Side-chain replacements in a nanobody modelled against ribonuclease VapC

The target is ribonuclease VapC from Verrucomicrobiota.

Target sequence: MVCADSSLLLKLYLREPETPAALAALNNVAGPVIFTPLHRLEIVNAIRRNLASQRIHRRQAQSALQTLRSDLRSGFYLQPPLDWTRVFQRAHQLSRKHARRLLVRSLDLLHVALALELGATEFLTFDDRQKQTASAEGLKVAP

Starting nanobody, numbered sequentially like the target: EVQLVESGGGVVQPGGSLRLSCVASRILPAIYPLAWYRQTPGNQRDWLATIIGLDDTKYADSVKGRFTVSRDNAKNTVYLQMNSLRPEDTALYYCRDEISGYWGQGTLVTVSS

This is the structural model for those sequences.
């Protein structure tokens, strides 16, 4: 199982210069890519915010949402059940351990916590602080 | 690693139609760029068409209007619909992963009387 930060997955729906690197990282993983209600909220909200700030136009936002729906239907994502109480408890443990040294944000910790609770082996992110947190917890990080 | 397998090649008369398929070894996200190329003996592989996402398609001038690339994510398959075939379309047709550079094994199309 592989978990990814929502900002990395967003590059599949709003193309950026880093989109090829995100796709290459996804090619190298051993197993299915996790998608959770947190990922849905963050990705959909990011698309809405990009439209509202006029960084994308309406057709681009519609296409991004259609592409996300296609990936959810195709089986590209695994959508496992989560015990969110345990996820938040683990996120608090990660906060005590890492936040002072690495200055890691709450949502970044939450992504690492859900990965650990699901038994993921790999964690994909472009964020250096999140990489350091995930690596310290024994996850293989990329890119 | 993503592996690609082409199929659907065969012999067809001029003016005929043929649909090629490219099946990926695992489910790819819809944005994943895949492309079709062809090769005649003694020549380099020529780009024909690329599909990115659900409907972002590009075509070489030599096939525009006659060939259509499409994607069925539920079947993990990209298609090349070839219409109004000509003898000069005779070639080995390849699907390519535009991220990794991996090539399929190819499928032969022969257009002759």

All structures and outcomes here are computed predictions, not assay measurements.

The first design carries L28E in CDR1, and is predicted to bind far less avidly than the starting nanobody. The binder's L28 only grazes the target's N27, D71 and F76, yet with glutamate the model cannot place the binder reliably. A negative charge near the target's acidic D71 may be unfavorable, or the leucine may support the loop's shape. The starting nanobody remains the working design.

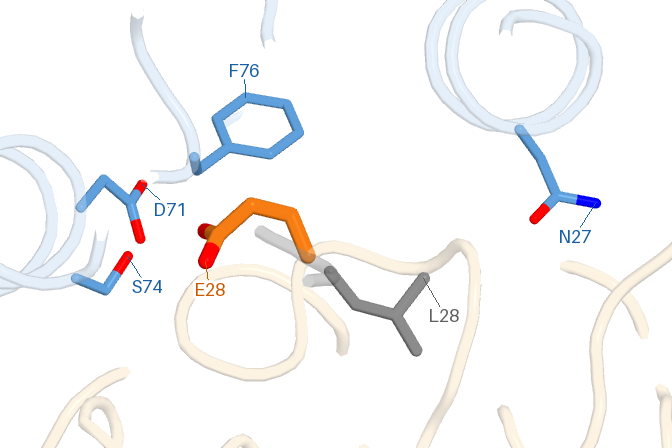
L28E beside the target's N27, D71, S74 and F76, with the old side chain gray, the new one orange and target residues blue. Dashes in these pictures mark polar contacts in a single prediction; the text goes by what most predictions agree on, which may be fewer bonds.

Introducing R26K+L54F+D56P increases the predicted affinity. In CDR1, lysine keeps the arginine's hydrogen bonds to the backbone of the target's L26 and N27 and also reaches that of V29. Its ammonium group plausibly suits the carbonyls exposed where this helix ends. In CDR2, L54 lay against the target's Q66, whereas F54 rests on the stretch from L12 to R15. Proline gives up D56's salt bridge to the target's R15, but the binder's D55 takes it over. The binder's V2 also gains contact with the target's N27, while I31 leaves R15. No single replacement can be credited, and all three enter the working design.

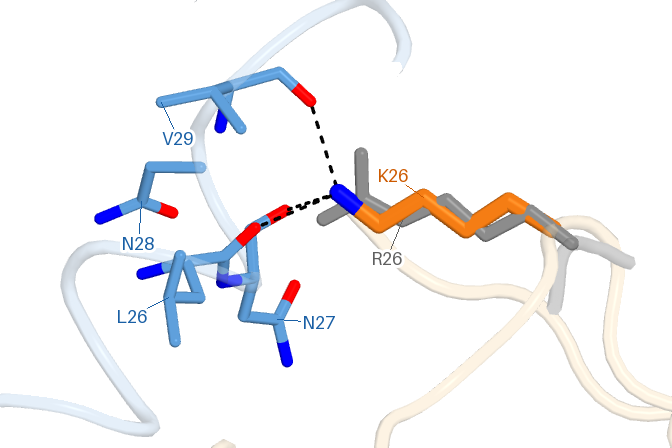
R26K beside the target's L26, N27, N28 and V29.

K26R+F54L+K58S appears in the model to impair binding. The restored arginine bonds only to the backbone of the target's L26, and the restored leucine lies against Q66 and T67 instead of L12 to R15. Position 58, in CDR2, has no lasting contact as lysine or serine. The result suggests that K26, F54 or both contribute to the earlier gain, although an indirect effect of K58S cannot be excluded. The working design is unchanged.

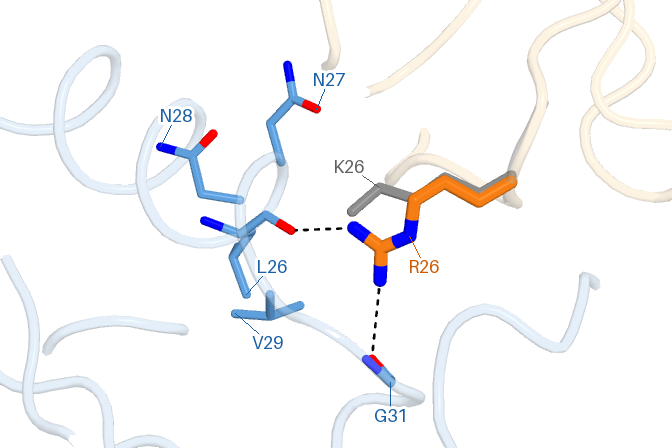
K26R beside the target's L26, N27, N28, V29 and G31.

Predicted binding after L28P+P29S+F54Y is much weaker. In the working design, the binder's L28 brushes the target's D71 and F76, P29 sits against L12 and F76, and F54 covers L12 to R15. The variant has no dependable placement, so its contacts cannot be compared. Shifting a proline by one position could reshape CDR1, but the tyrosine may share the blame. None of these replacements is kept.

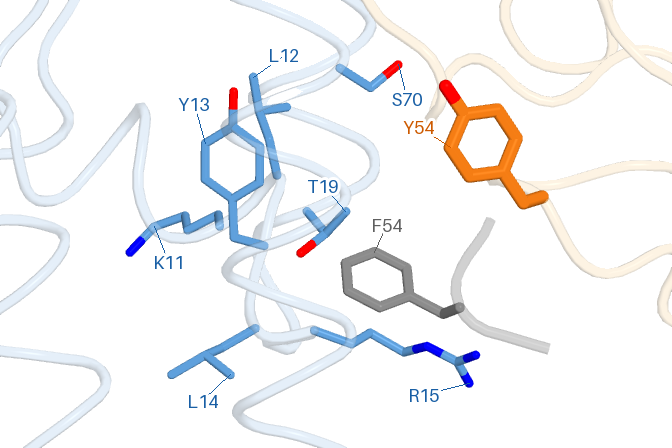
F54Y, with the variant laid onto the earlier design's pose, near the target's K11 to R15, T19 and S70.

The computed affinity conferred by K26N+I27N+F54Y trails that of the working design by a wide margin. The short asparagine at binder position 26 loses the lysine's backbone hydrogen bonds and scarcely reaches the target's N27. At binder position 27, isoleucine's packing on the target's S74, G75 and F76 gives way to a hydrogen bond with the G75 backbone. Tyrosine lies along the target's Q66, T67 and S70 and bonds to S70. The new polar contacts seem a poor exchange for the lost ones, and the design is set aside.

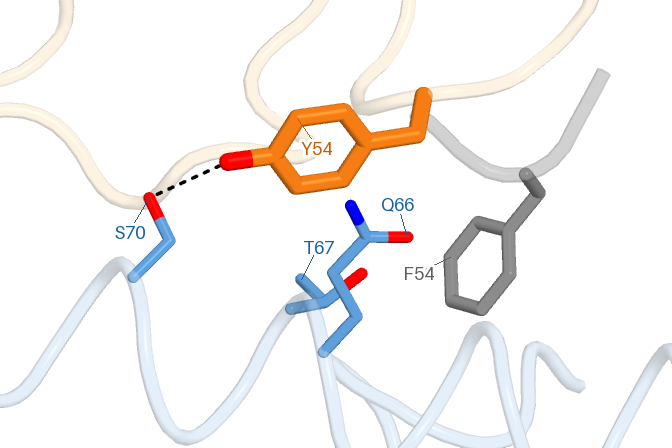
F54Y, with the old binder laid onto the new pose, beside the target's Q66, T67 and S70.

If Y32R is made in CDR1, the binder is expected to bind worse. Like tyrosine, arginine lies against the target's L23 and N27 and hydrogen-bonds to N27, and it adds a bond to the L23 backbone. Elsewhere the binder's I31 regains the target's R15, but K26 loses its bond to the L26 backbone and D97 its bond to N27. A charged group beside the nonpolar L23 may cost more than it brings, while disturbing its neighbors. The working design retains tyrosine.

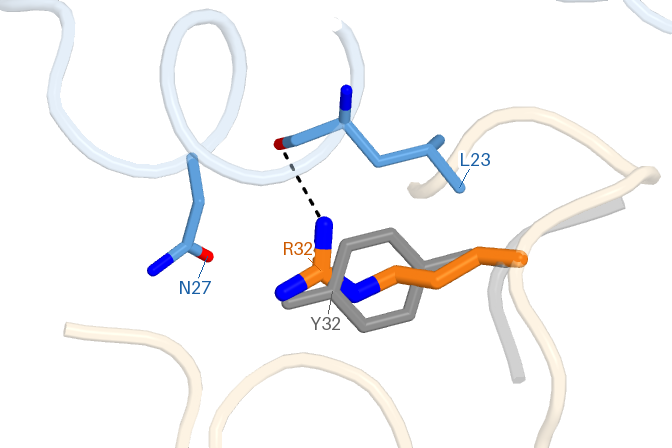
Y32R beside the target's L23 and N27.

The binder with I31R, also in CDR1, is predicted to bind about as avidly as the working design. Isoleucine nestles against the target's L12 and L23. Arginine instead lies along T67 and hydrogen-bonds to S63, T67 and the Y13 backbone, while the binder's F54 picks up the target's T19. Polar contacts apparently compensate for the lost hydrophobic ones. With no gain, I31 stays.

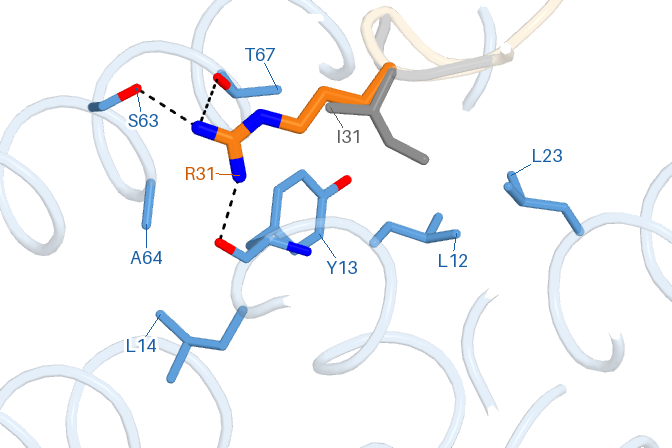
I31R among the target's L12, Y13, L14, L23, S63, A64 and T67.

Introducing A30G decreases the modelled affinity. Both residues bond through their backbone to the target's D71, so the local contact does not explain the drop. The losses are elsewhere, as the binder's V2, K26 and D97 each give up an interaction with the target's N27. Glycine allows more backbone conformations and may loosen CDR1. Alanine is kept.

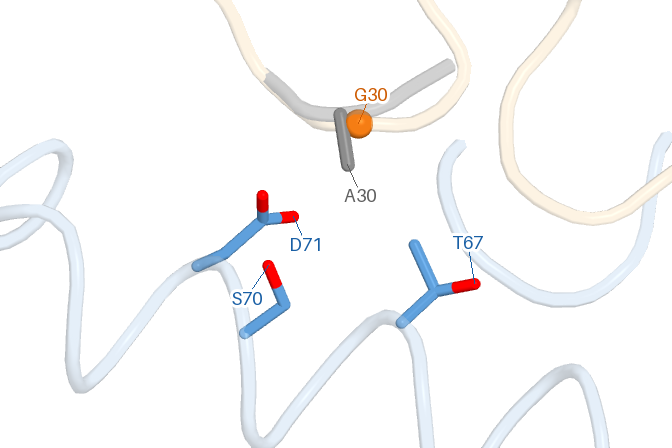
A30G beside the target's T67, S70 and D71.

K26W+I27L+A30L appears to impair binding in the prediction. Tryptophan makes none of lysine's backbone hydrogen bonds and only skims the target's N27. The binder's L27 still covers the target's G75 and F76 but misses S74, while L30 keeps the backbone bond to D71 and adds contact with T67. Losing the lysine is a plausible cause, though this combination cannot establish it. The working design stands.

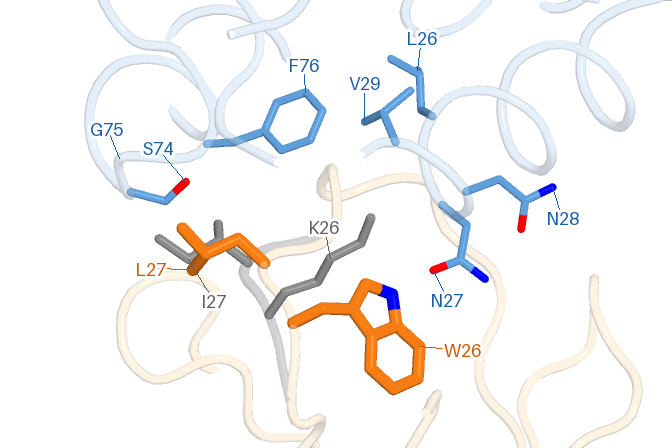
I27L and K26W beside the target's L26 to V29 and S74 to F76.

Binding after P29N is predicted to be weaker. Asparagine touches the same target residues as proline, L12 and F76, so the contacts alone offer no explanation. A polar amide probably suits these hydrophobic partners less well, and it lacks the ring with which proline restrains the loop. P29 remains.

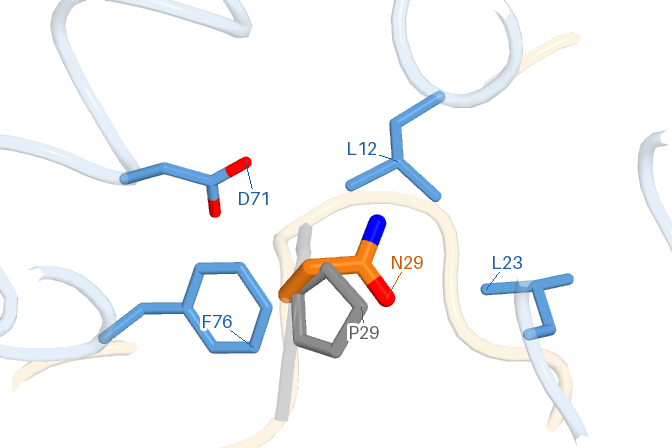
P29N among the target's L12, L23, D71 and F76.

The expected affinity with F54Y+D55Q+I99V falls short of the working design's. Tyrosine again lies on the target's Q66, T67 and S70, bonding to S70, rather than on L12 to R15. Neutral glutamine loses D55's salt bridge to the target's R15 and finds no stable partner. In CDR3, the smaller valine retains isoleucine's contacts with the target's L23 and A24. The lost charge pair is a reasonable suspect, but the effects are not separated, and none of the three is carried forward.

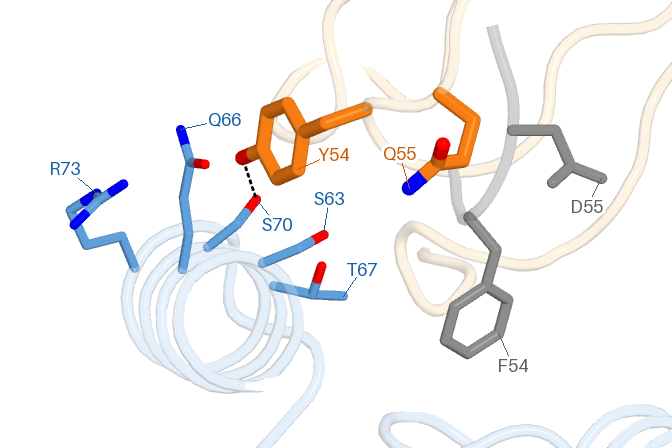
F54Y and D55Q, with the old binder laid onto the new pose, near the target's S63, Q66, T67, S70 and R73.

If I27L is made alone, the binder should, by the model, bind about equally well. Leucine keeps the target's G75 and F76 while releasing S74, and the binder's K26 no longer rests against the target's N27. Either aliphatic side chain seems adequate here, which points to K26W or A30L as the likelier liability in the earlier combination. The working design keeps isoleucine.

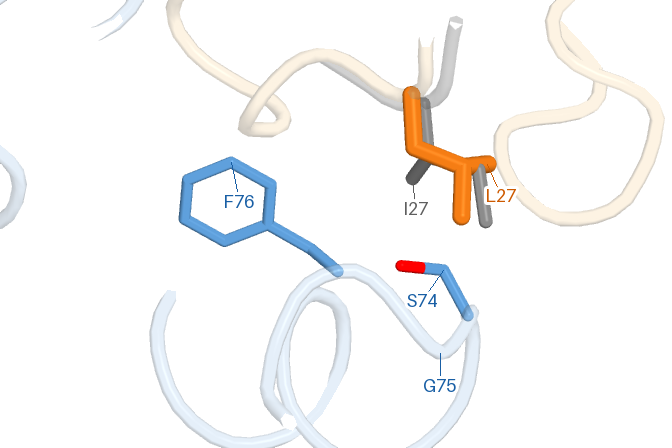
I27L beside the target's S74, G75 and F76.

The binder with Y32M is predicted to bind more avidly than the working design. Methionine keeps the packing on the target's L23 and N27 but gives up tyrosine's hydrogen bond to N27, and the backbone bond from the binder's V2 to N27 goes too. No added contact accounts for the gain. A flexible, nonpolar chain may fit against L23 better than either a rigid ring or a charged arginine. Y32M joins the working design.

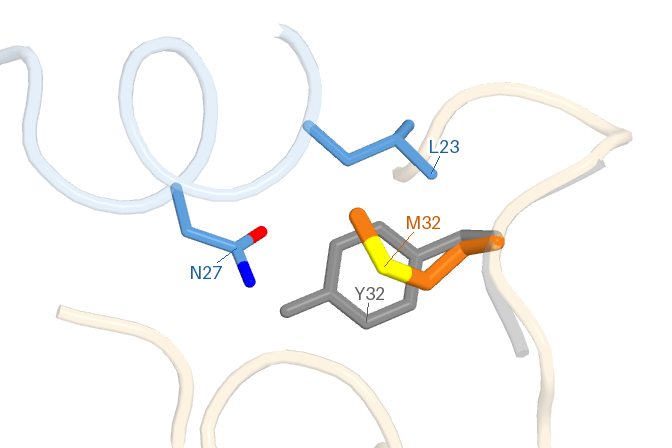
Y32M beside the target's L23 and N27.

Introducing S100R in CDR3 lowers the computed affinity. Serine hardly meets the target's N27, whereas arginine leans on it and hydrogen-bonds to N28. These added contacts do not explain the decline, although immobilizing a long, charged side chain may cost more than it returns. Serine is retained.

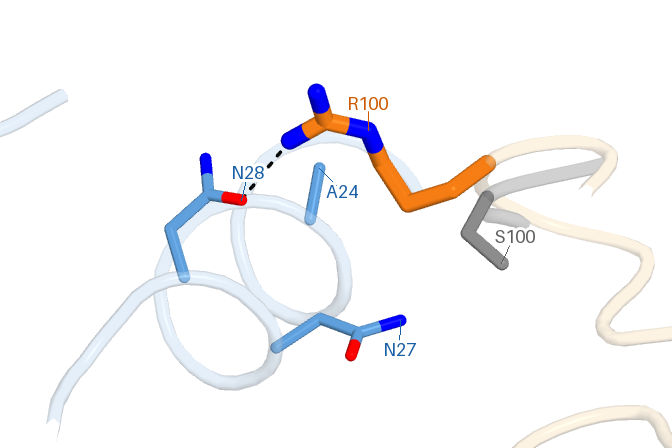
S100R beside the target's A24, N27 and N28.

P29R+M32W+I99Y appears to impair predicted binding severely. In the working design, P29 meets the target's F76, M32 meets L23 and N27, and I99 meets P20, L23 and A24. With all three enlarged, the model finds no trustworthy arrangement of the complex. Crowding of this largely nonpolar surface is possible, but no one replacement can be blamed, and all are discarded.

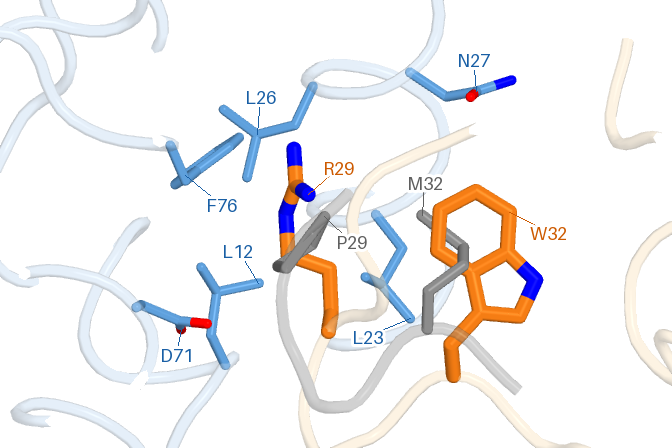
P29R and M32W near the target's L12, L23, L26, N27, D71 and F76.

The best design overall carries R26K+Y32M+L54F+D56P. It is predicted to bind better than the starting nanobody, with a confidently modelled interface.

Final sequence: EVQLVESGGGVVQPGGSLRLSCVASKILPAIMPLAWYRQTPGNQRDWLATIIGFDPTKYADSVKGRFTVSRDNAKNTVYLQMNSLRPEDTALYYCRDEISGYWGQGTLVTVSS

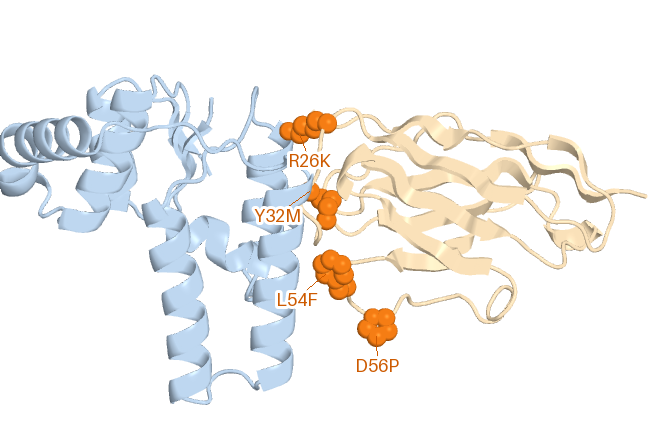
The whole final complex, with the target pale blue, the binder pale orange and side chains that differ from the start as orange spheres.

The predictions favor an interface carried mainly by CDR1. At binder position 26, lysine reaches the backbone of the target's L26, N27 and V29. Position 27 takes isoleucine or leucine against the target's G75 and F76, proline at 29 also meets F76, and alanine at 30 presents its backbone to D71. Nonpolar I31, M32 and I99 gather around the target's L23, though position 31 also tolerates arginine.

In CDR2, the favored designs pair the binder's D55 with the target's R15 and have phenylalanine at 54. That ring ends up on the target's Q66, T67 and S70 rather than L12 to R15, so its site is uncertain. Like K26 and D55, it is never tested alone. The binder's V2 and D97 also engage the target's N27, and its N73 bonds to S70.

The predictions disfavor glutamate at binder position 28, asparagine at 29, glycine at 30 and arginine at 32 or 100. They also argue against enlarging 29, 32 and 99 together. On this surface, well-fitted nonpolar side chains and a steady CDR1 seem to matter more than extra hydrogen bonds.